Mutations in a nanobody against an aminotransferase

Target sequence: NHLVASQGIYSAIGGLVHAGDEVIYFEPSFDSYAPIVRLQGATPVAIKLTVPDFAINWDEVRAAITPRTRMIIINTPHNPSGQVLS

Starting nanobody (VHH): QVQLVESVGGLVQPGDSLRLSCAASGPDFDSYMLAWFRQVPGKEREFVSHIKGSGSTKYADSVEGRFTISRDSAKRTVYLQMNTLAPEDTAAYYCAALKPIPVSPNEAILIISWGQGTLVTVSS

Here is the predicted structure of the unmutated complex.
């Protein structure tokens, strides 16, 4: 069994992501975001987390952003939104 | 959802300055991270600069020292002051707003809203 994304993530993707959009997410992840993103007609874009601390490489994130990017999914057990933008 | 409208760009000469503005509609302006990206025709869009609600800023290496991002909460506007423009700065410039939304204890999203883009041409 795959881990299922939270109801909040399903709702956010379903409500905010449109066909032709891109959604950035990070691997490894607890949840299978890619199938949900594809159901909207959008493209999941995976970025691999940097070992050993699994930190987000923000230079890589900025490089992955395109005019089609609508959403970036952050799976952060310690500090969900604050560290994402530093 | 926030809507973003960039100012009209322009045709300028090397060495000139130009100031872009981007008006944001909607409440909670101070909660957004605001950013500028640019796209040279035939190439991928690249990051230029961002400014957080706190006022903290970041710049791409190619523009640091020449470009300055700022925001005005009263006018709900982000600015990009572009000094010492060179032909390499010719691009469509896009304003972006990133809103963090917590979803669960372990999940958050950043929602990106994009402006329509505005062309800046620096003659060669």
């Amino acid at each position: 069994n795959h881990l299922v994304a939270s109801q909040g993530i399903y709702s956010a993707i379903g409500g905010l992501v449109h066909a032709g959009d891109e959604v950035i997410y990070f691997e490894p992840s607890f949840d299978s975001y890619a199938p949900i993103v594809r159901l909207q007609g959008a493209t999941p874009v995976a970025i691999k987390l940097t070992v050993p601390d699994f930190a987000i490489n923000w230079d890589e994130v900025r490089a992955a952003i395109t005019p089609r990017t609508r959403m970036i999914i952050i799976n952060t057990p310690h500090n969900p939104s604050g560290q994402v933008l530093s | 959802q926030v809507q973003l409208v960039e100012s009209v760009g322009g045709l300028v000469q090397p060495g000139d300055s130009l100031r872009l503005s981007c008006a944001a509609s909607g409440p909670d302006f101070d909660s957004y991270m605001l950013a500028w990206f640019r796209q040279v025709p035939g190439k991928e869009r690249e990051f230029v600069s961002h400014i957080k609600g706190s006022g903290s800023t970041k710049y791409a290496d190619s523009v640091e020292g020449r470009f300055t991002i700022s925001r005005d909460s009263a006018k709900r506007t982000v600015y990009l002051q572009m000094n010492t423009l060179a032909p390499e700065d010719t691009a469509a410039y896009y304003c972006a707003a990133l809103k963090p939304i917590p979803v669960s204890p372990n999940e958050a999203i950043l929602i990106i809203s994009w402006g329509q883009g505005t062309l800046v041409t620096v003659s060669s």

The target is a class I/II-fold, pyridoxal phosphate-dependent aminotransferase from Enterobacteriaceae, possibly just one domain of it. The site centers on a hydrophobic strand, target M71 to N75, with neighboring helices and loops. The nanobody's CDR3 pairs with this strand backbone to backbone, while framework F37, R45, F47 and W114 cover target R62 and the loop from I65 to T69. Numbering is sequential along each chain, not by an antibody scheme.

Nothing here is measured in a lab: every structure and every effect is a computer prediction. All mutations are in the nanobody, and each variant is compared with the parent sequence, the best design up to that point.

P100T/N106Q changes two CDR3 residues. P100 rests on target L85, and the N106 backbone hydrogen-bonds to target N75 and T76. The pair is predicted to be very harmful. No reliable pose emerges, so the cause is unclear.

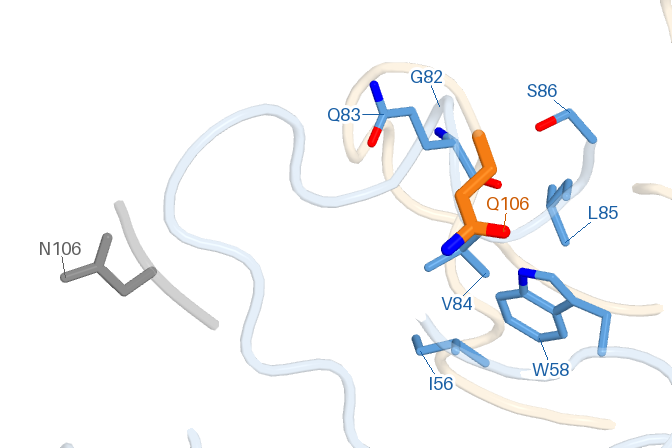
N106Q overlaid on the parent pose near target G82 to S86, with the old side chain gray, the new one orange and target residues blue. Here and below, any dashes link polar atoms that lie close in one sampled model; only those that persist from model to model count as bonds in the text.

L34M/G53S alters CDR1 and CDR2 residues that have no steady target contact. It is predicted to be harmless but no improvement, and the parent sequence stays. The new residues also lack steady contacts, which probably explains the indifference.

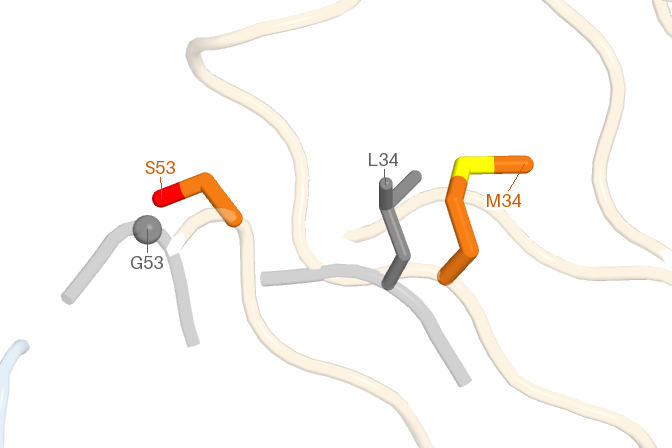
L34M/G53S, with no target residue near enough to draw.

P100L/N106Y/I109W enlarges positions 100 and 106 along with I109, which lies against target M71 and I73. This variant is a far poorer predicted binder. It has no dependable pose; crowding is possible, but no single mutation can be blamed.

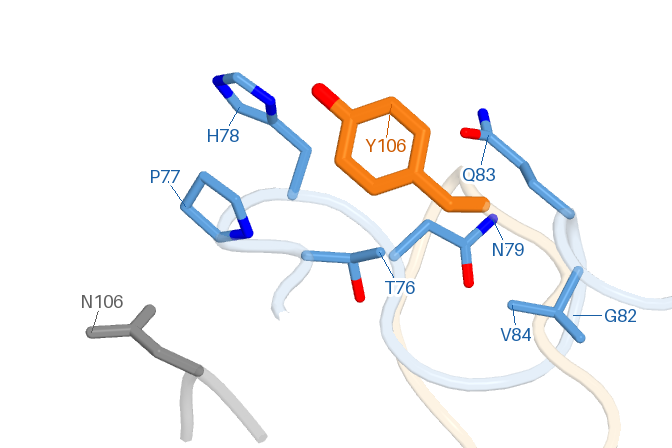
N106Y overlaid on the parent pose near target T76 to N79 and G82 to V84.

In H50L/S113N, the old residues only graze the target, H50 at R62 and S113 at R70. The variant is predicted to bind much worse. Its placement becomes uncertain, which such light contacts do not explain.

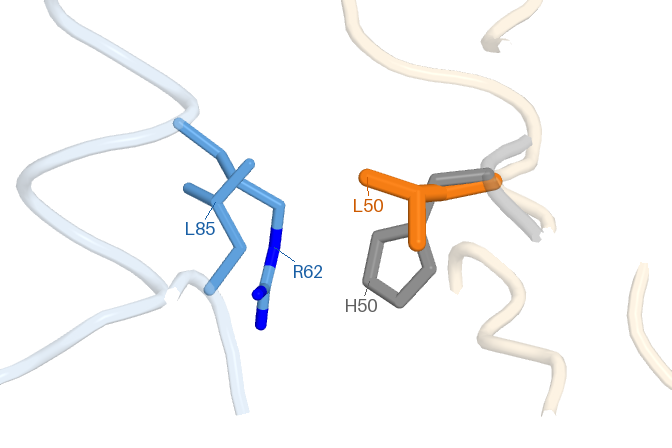
H50L beside target R62 and L85.

E107Q/A108G/L110R rewrites the middle of CDR3. E107 hydrogen-bonds to target S6 and Y33, A108 pairs with target I74, and L110 pairs with target I72 while touching V84 and L85. The set is predicted to be very harmful, leaving no trustworthy pose. Flexible glycine and a charge on a hydrophobic patch could each disturb the pairing.

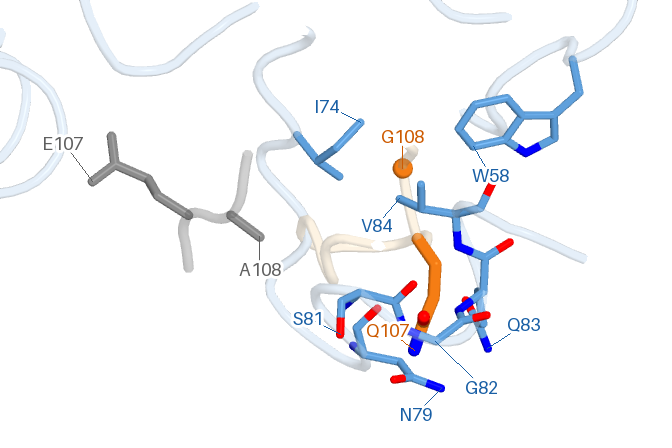
E107Q/A108G overlaid on the parent pose near target W58, I74 and V84.

S104D replaces a serine that brushes target S6. It is predicted to be helpful and becomes the parent sequence. D104 only skims target A5, while nanobody E107 gains contact with that alanine and loses its bond to target S6. These small shifts do not explain the gain.

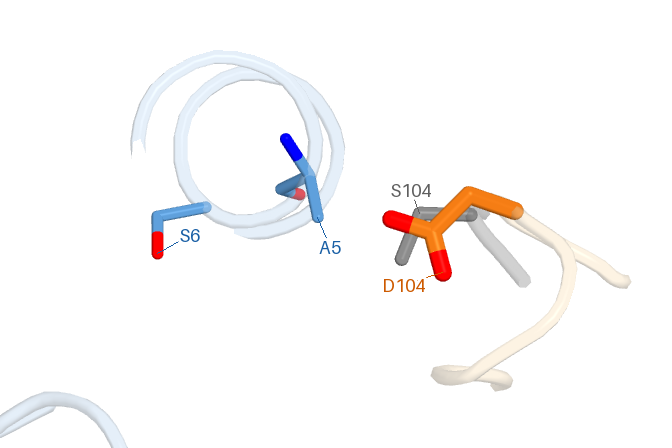
S104D beside target A5 and S6.

D104S/A108I restores the serine and enlarges A108, whose backbone pairs with target I74. The variant is a better predicted binder and is carried forward. Since it differs from the start only by A108I, that mutation earns the credit.

The pose shifts, and CDR3 slides along the strand by one residue. Nanobody E107 now pairs with target I74, I109 with target I72, and I111 with target R70. I108 takes over the surface of target M71 and I73, L110 reaches target L16, and H50 hydrogen-bonds to target R62. Isoleucine favors strand conformations and buries more surface than alanine, which likely suits this register.

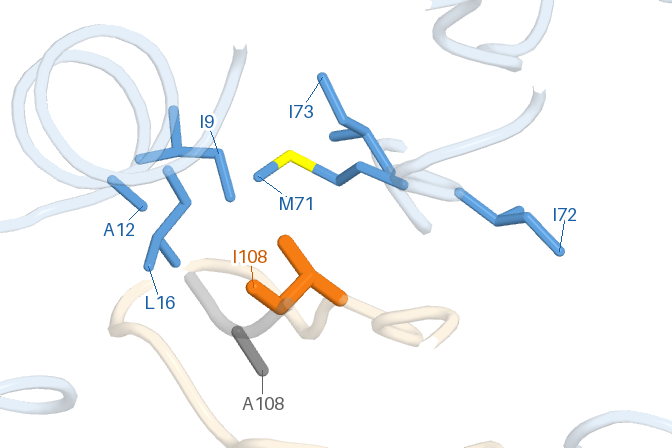
A108I among target I9, A12, L16 and M71 to I73, with the previous binder overlaid on the new pose.

L110P/I111Y/I112L changes the end of that segment. L110 touches target L16 and R70, I111 pairs with target R70 and contacts T69 and I72, and I112 grazes target R70. Binding is predicted to be much worse, with no settled pose. Proline lacks a backbone NH and fits strands poorly, making it a plausible but unproven cause.

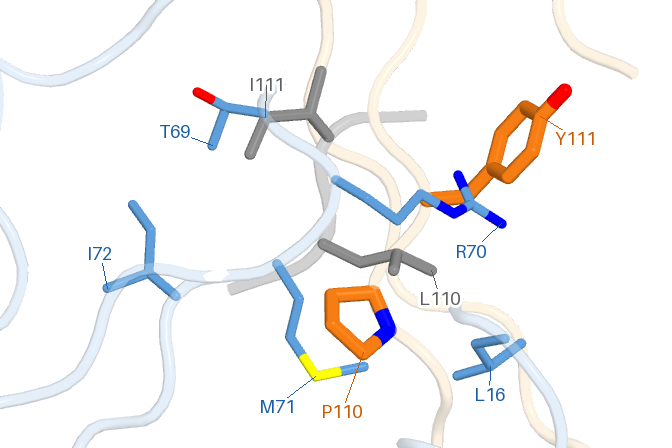
L110P/I111Y overlaid on the parent pose near target L16 and T69 to I72.

V103Y/I109Y/L110R replaces three aliphatic residues: V103 on target G8 and I9, I109 on target I72, V84 and L85, and L110 on target L16. The result is a far poorer predicted binder that cannot be placed with confidence. Added bulk and charge may both suit these surfaces badly.

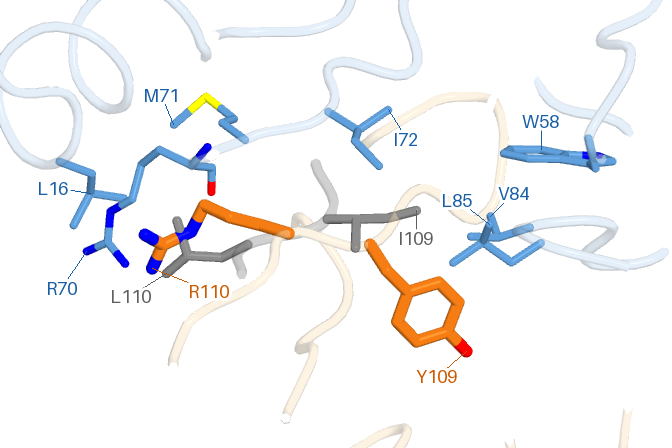
I109Y/L110R overlaid on the parent pose near target L16, R70 to I72, V84 and L85.

E107V/I109N alters the residues paired with target I74 and I72. It is predicted to be very harmful. The nanobody adopts a different pose, with V107 making no steady contact and the N109 backbone bonding to target Q83. Losing a hydrophobic anchor at 109 may release the strand.

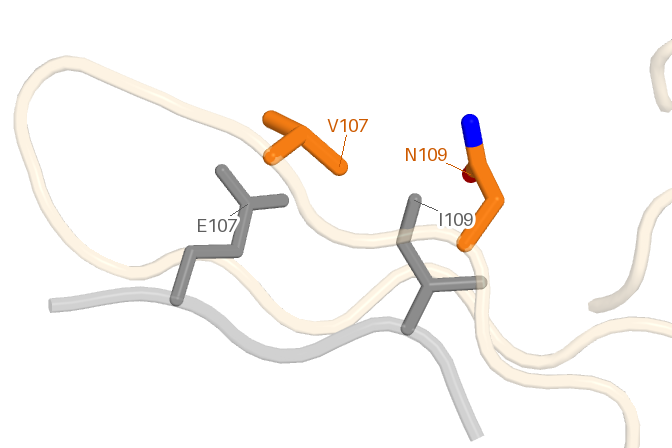
E107V/I109N with the parent overlaid on the variant's pose and no target residue near enough to draw.

H50Y/P102I changes H50, which hydrogen-bonds to target R62 and the L85 backbone, and P102, which has no steady contact. The variant is predicted to bind worse. Y50 keeps the bond to target L85 but not R62, a possible reason, and I102 adds no contact.

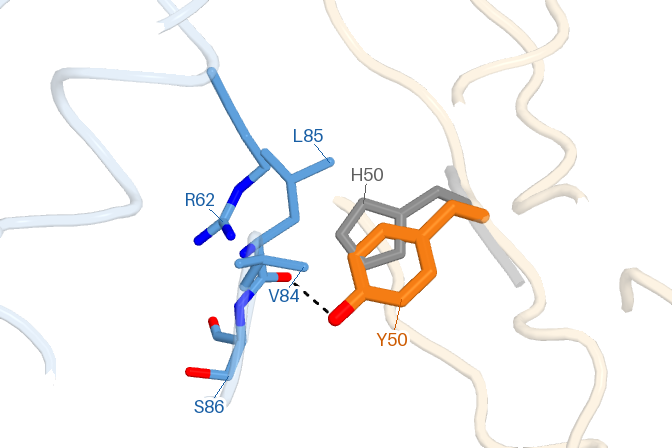
H50Y beside target R62 and V84 to S86.

In N106L/L110I, the asparagine hydrogen-bonds to the target I74 backbone, and the leucine touches target L16 and R70. The pair is predicted to be very harmful. L106 meets target N75 but cannot supply a side-chain hydrogen bond, and I110 contacts target L16 and M71. Nanobody H50 and I111 also lose contacts, suggesting a broader loosening.

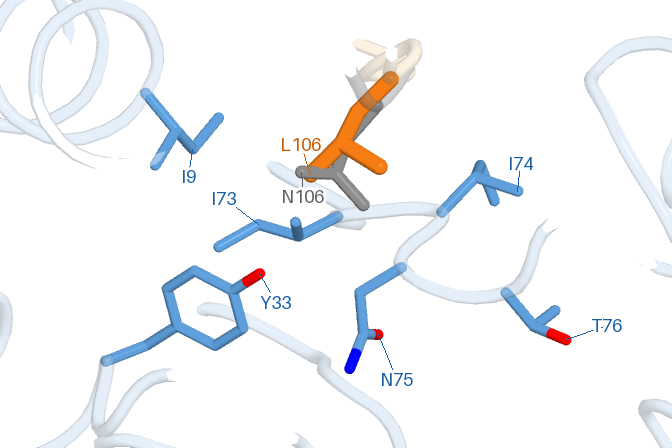
N106L among target I9, Y33 and I73 to T76.

K58Y/N106H/E107I replaces K58, which lies against the like-charged target R62, and N106 and E107, both bonded to target I74. This variant is a better predicted binder and becomes the parent sequence.

Y58 keeps the contact with target R62 without the repulsion and hydrogen-bonds to target D59. H106 nestles among target I9, Y33, I73, I74 and N75, hydrogen-bonding to D31 and Y33; a polar ring seems well matched to this mixed pocket. I107 preserves the pairing and adds target V84, while the P105 backbone bonds to target T76. All three mutations could contribute, and none is tested alone.

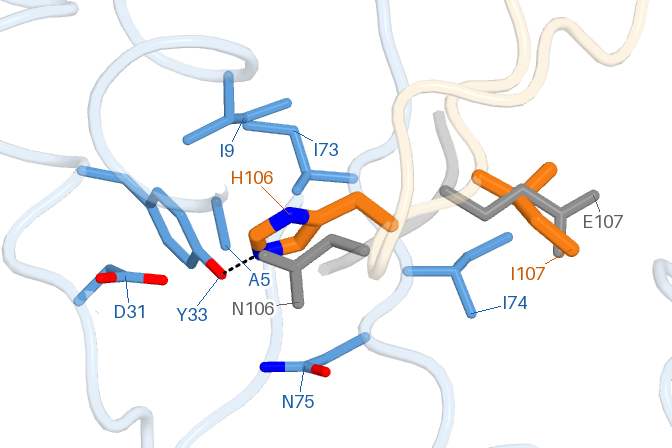
N106H/E107I near target A5, I9, D31, Y33 and I73 to N75.

Y58E/I109K puts charges in place of Y58, next to target D59 and R62, and I109, against target I72, I74, V84 and L85. It is predicted to bind far worse. E58 loses the bond to target D59, which may repel it. K109 keeps the pairing but loses target V84, and burying its charge is probably costly.

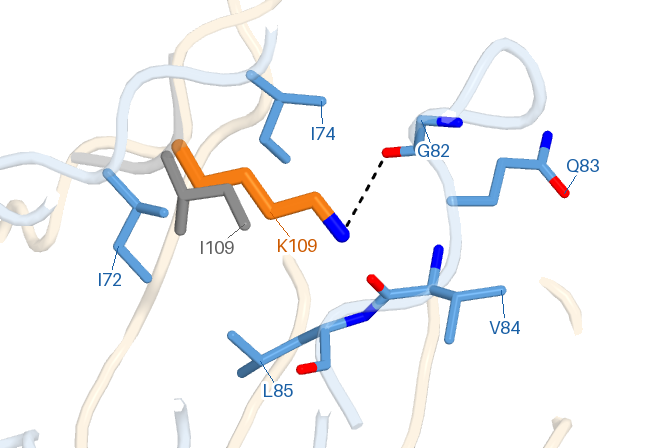
I109K among target I72, I74 and G82 to L85.

I109Y alone changes the isoleucine in that same hydrophobic patch. The mutation is predicted to be very harmful. Y109 retains the backbone bond but loses target I74 and L85, and nanobody H50 lets go of target R62. With asparagine and lysine also appearing in poorer variants, the patch seems to need both aliphatic character and a close fit.

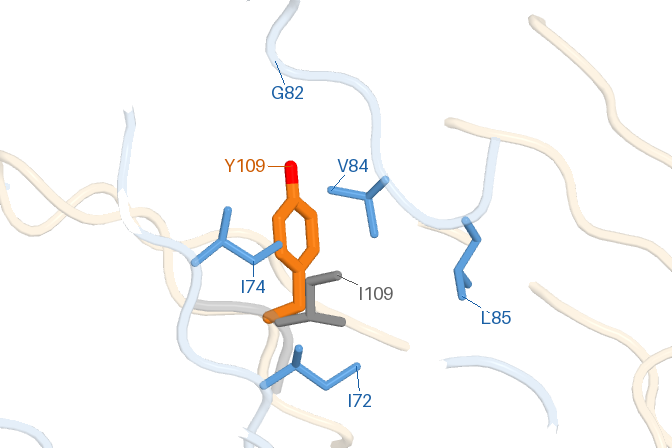
I109Y among target I72, I74, G82, V84 and L85.

H50Y/P105T replaces the histidine bridging target R62 and L85, and the proline that touches target A5 and bonds to T76. The variant is a much poorer predicted binder. T105 keeps the bonds to target T76 but leaves A5. Y50 bonds to the backbone of target V84 and L85 but loses R62, and nanobody K52 and Y58 lose their hydrogen bonds, so disruption of CDR2 may be responsible.

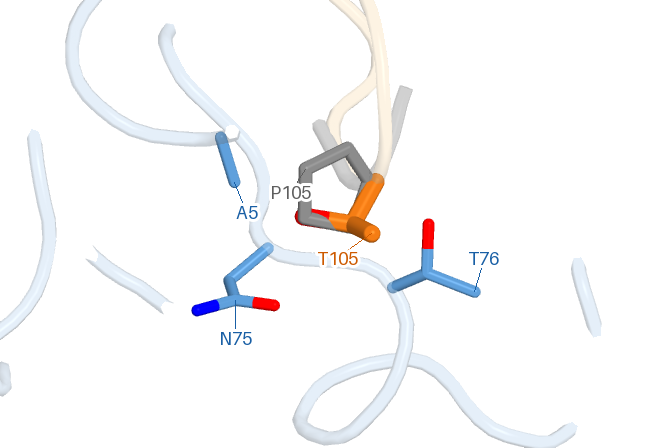
P105T beside target A5, N75 and T76.

H50L/S104Y/P105L changes the same two residues plus S104, which skims target A5. It is predicted to bind worse. Y104 spreads over target N1, V4 and A5, and L105 keeps the proline's contacts. L50, however, touches only target L85, and nanobody K52, Y58 and H106 each lose a hydrogen bond, which probably outweighs the added surface.

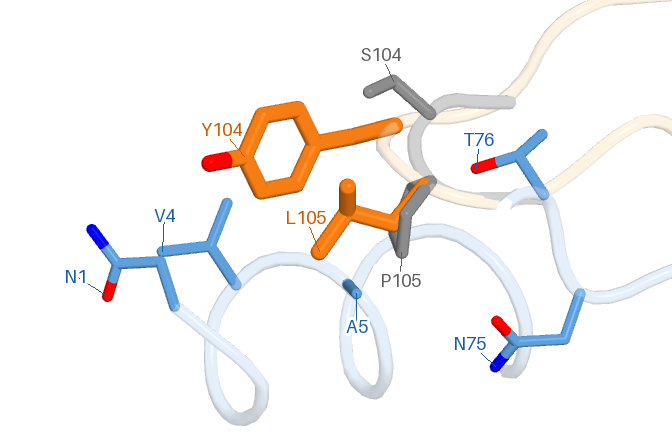
S104Y/P105L near target N1, V4, A5, N75 and T76.

The best design carries K58Y/N106H/E107I/A108I. It is a far better predicted binder than the start, with a confidently modelled interface.

Final sequence: QVQLVESVGGLVQPGDSLRLSCAASGPDFDSYMLAWFRQVPGKEREFVSHIKGSGSTYYADSVEGRFTISRDSAKRTVYLQMNTLAPEDTAAYYCAALKPIPVSPHIIILIISWGQGTLVTVSS

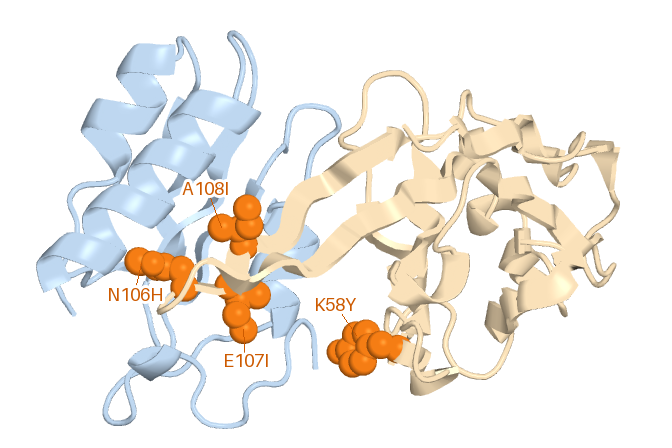
The final complex, with the target pale blue, the nanobody pale orange and side chains that differ from the start as orange spheres.

The predictions favor a CDR3 that extends the target's strand, with nanobody positions 107, 109 and 111 pairing with target I74, I72 and R70. Aliphatic side chains suit 107 to 111, with the clearest evidence for isoleucine at 108, over target M71 and I73, and at 109, against target I72, I74, V84 and L85. Histidine at 106 offers both a ring for packing and hydrogen bonds to target D31 and Y33.

In CDR2, the predictions favor tyrosine at 58, beside target D59 and R62, and histidine at 50, bridging target R62 and L85, although neither position is varied alone. Framework F37, R45, F47 and W114 continue to cover target R62, I65 and P67. The clearest thing to avoid is tyrosine at 109. Combined mutations also argue against polar or charged residues there, arginine or proline at 110, and replacing H50 with leucine or tyrosine.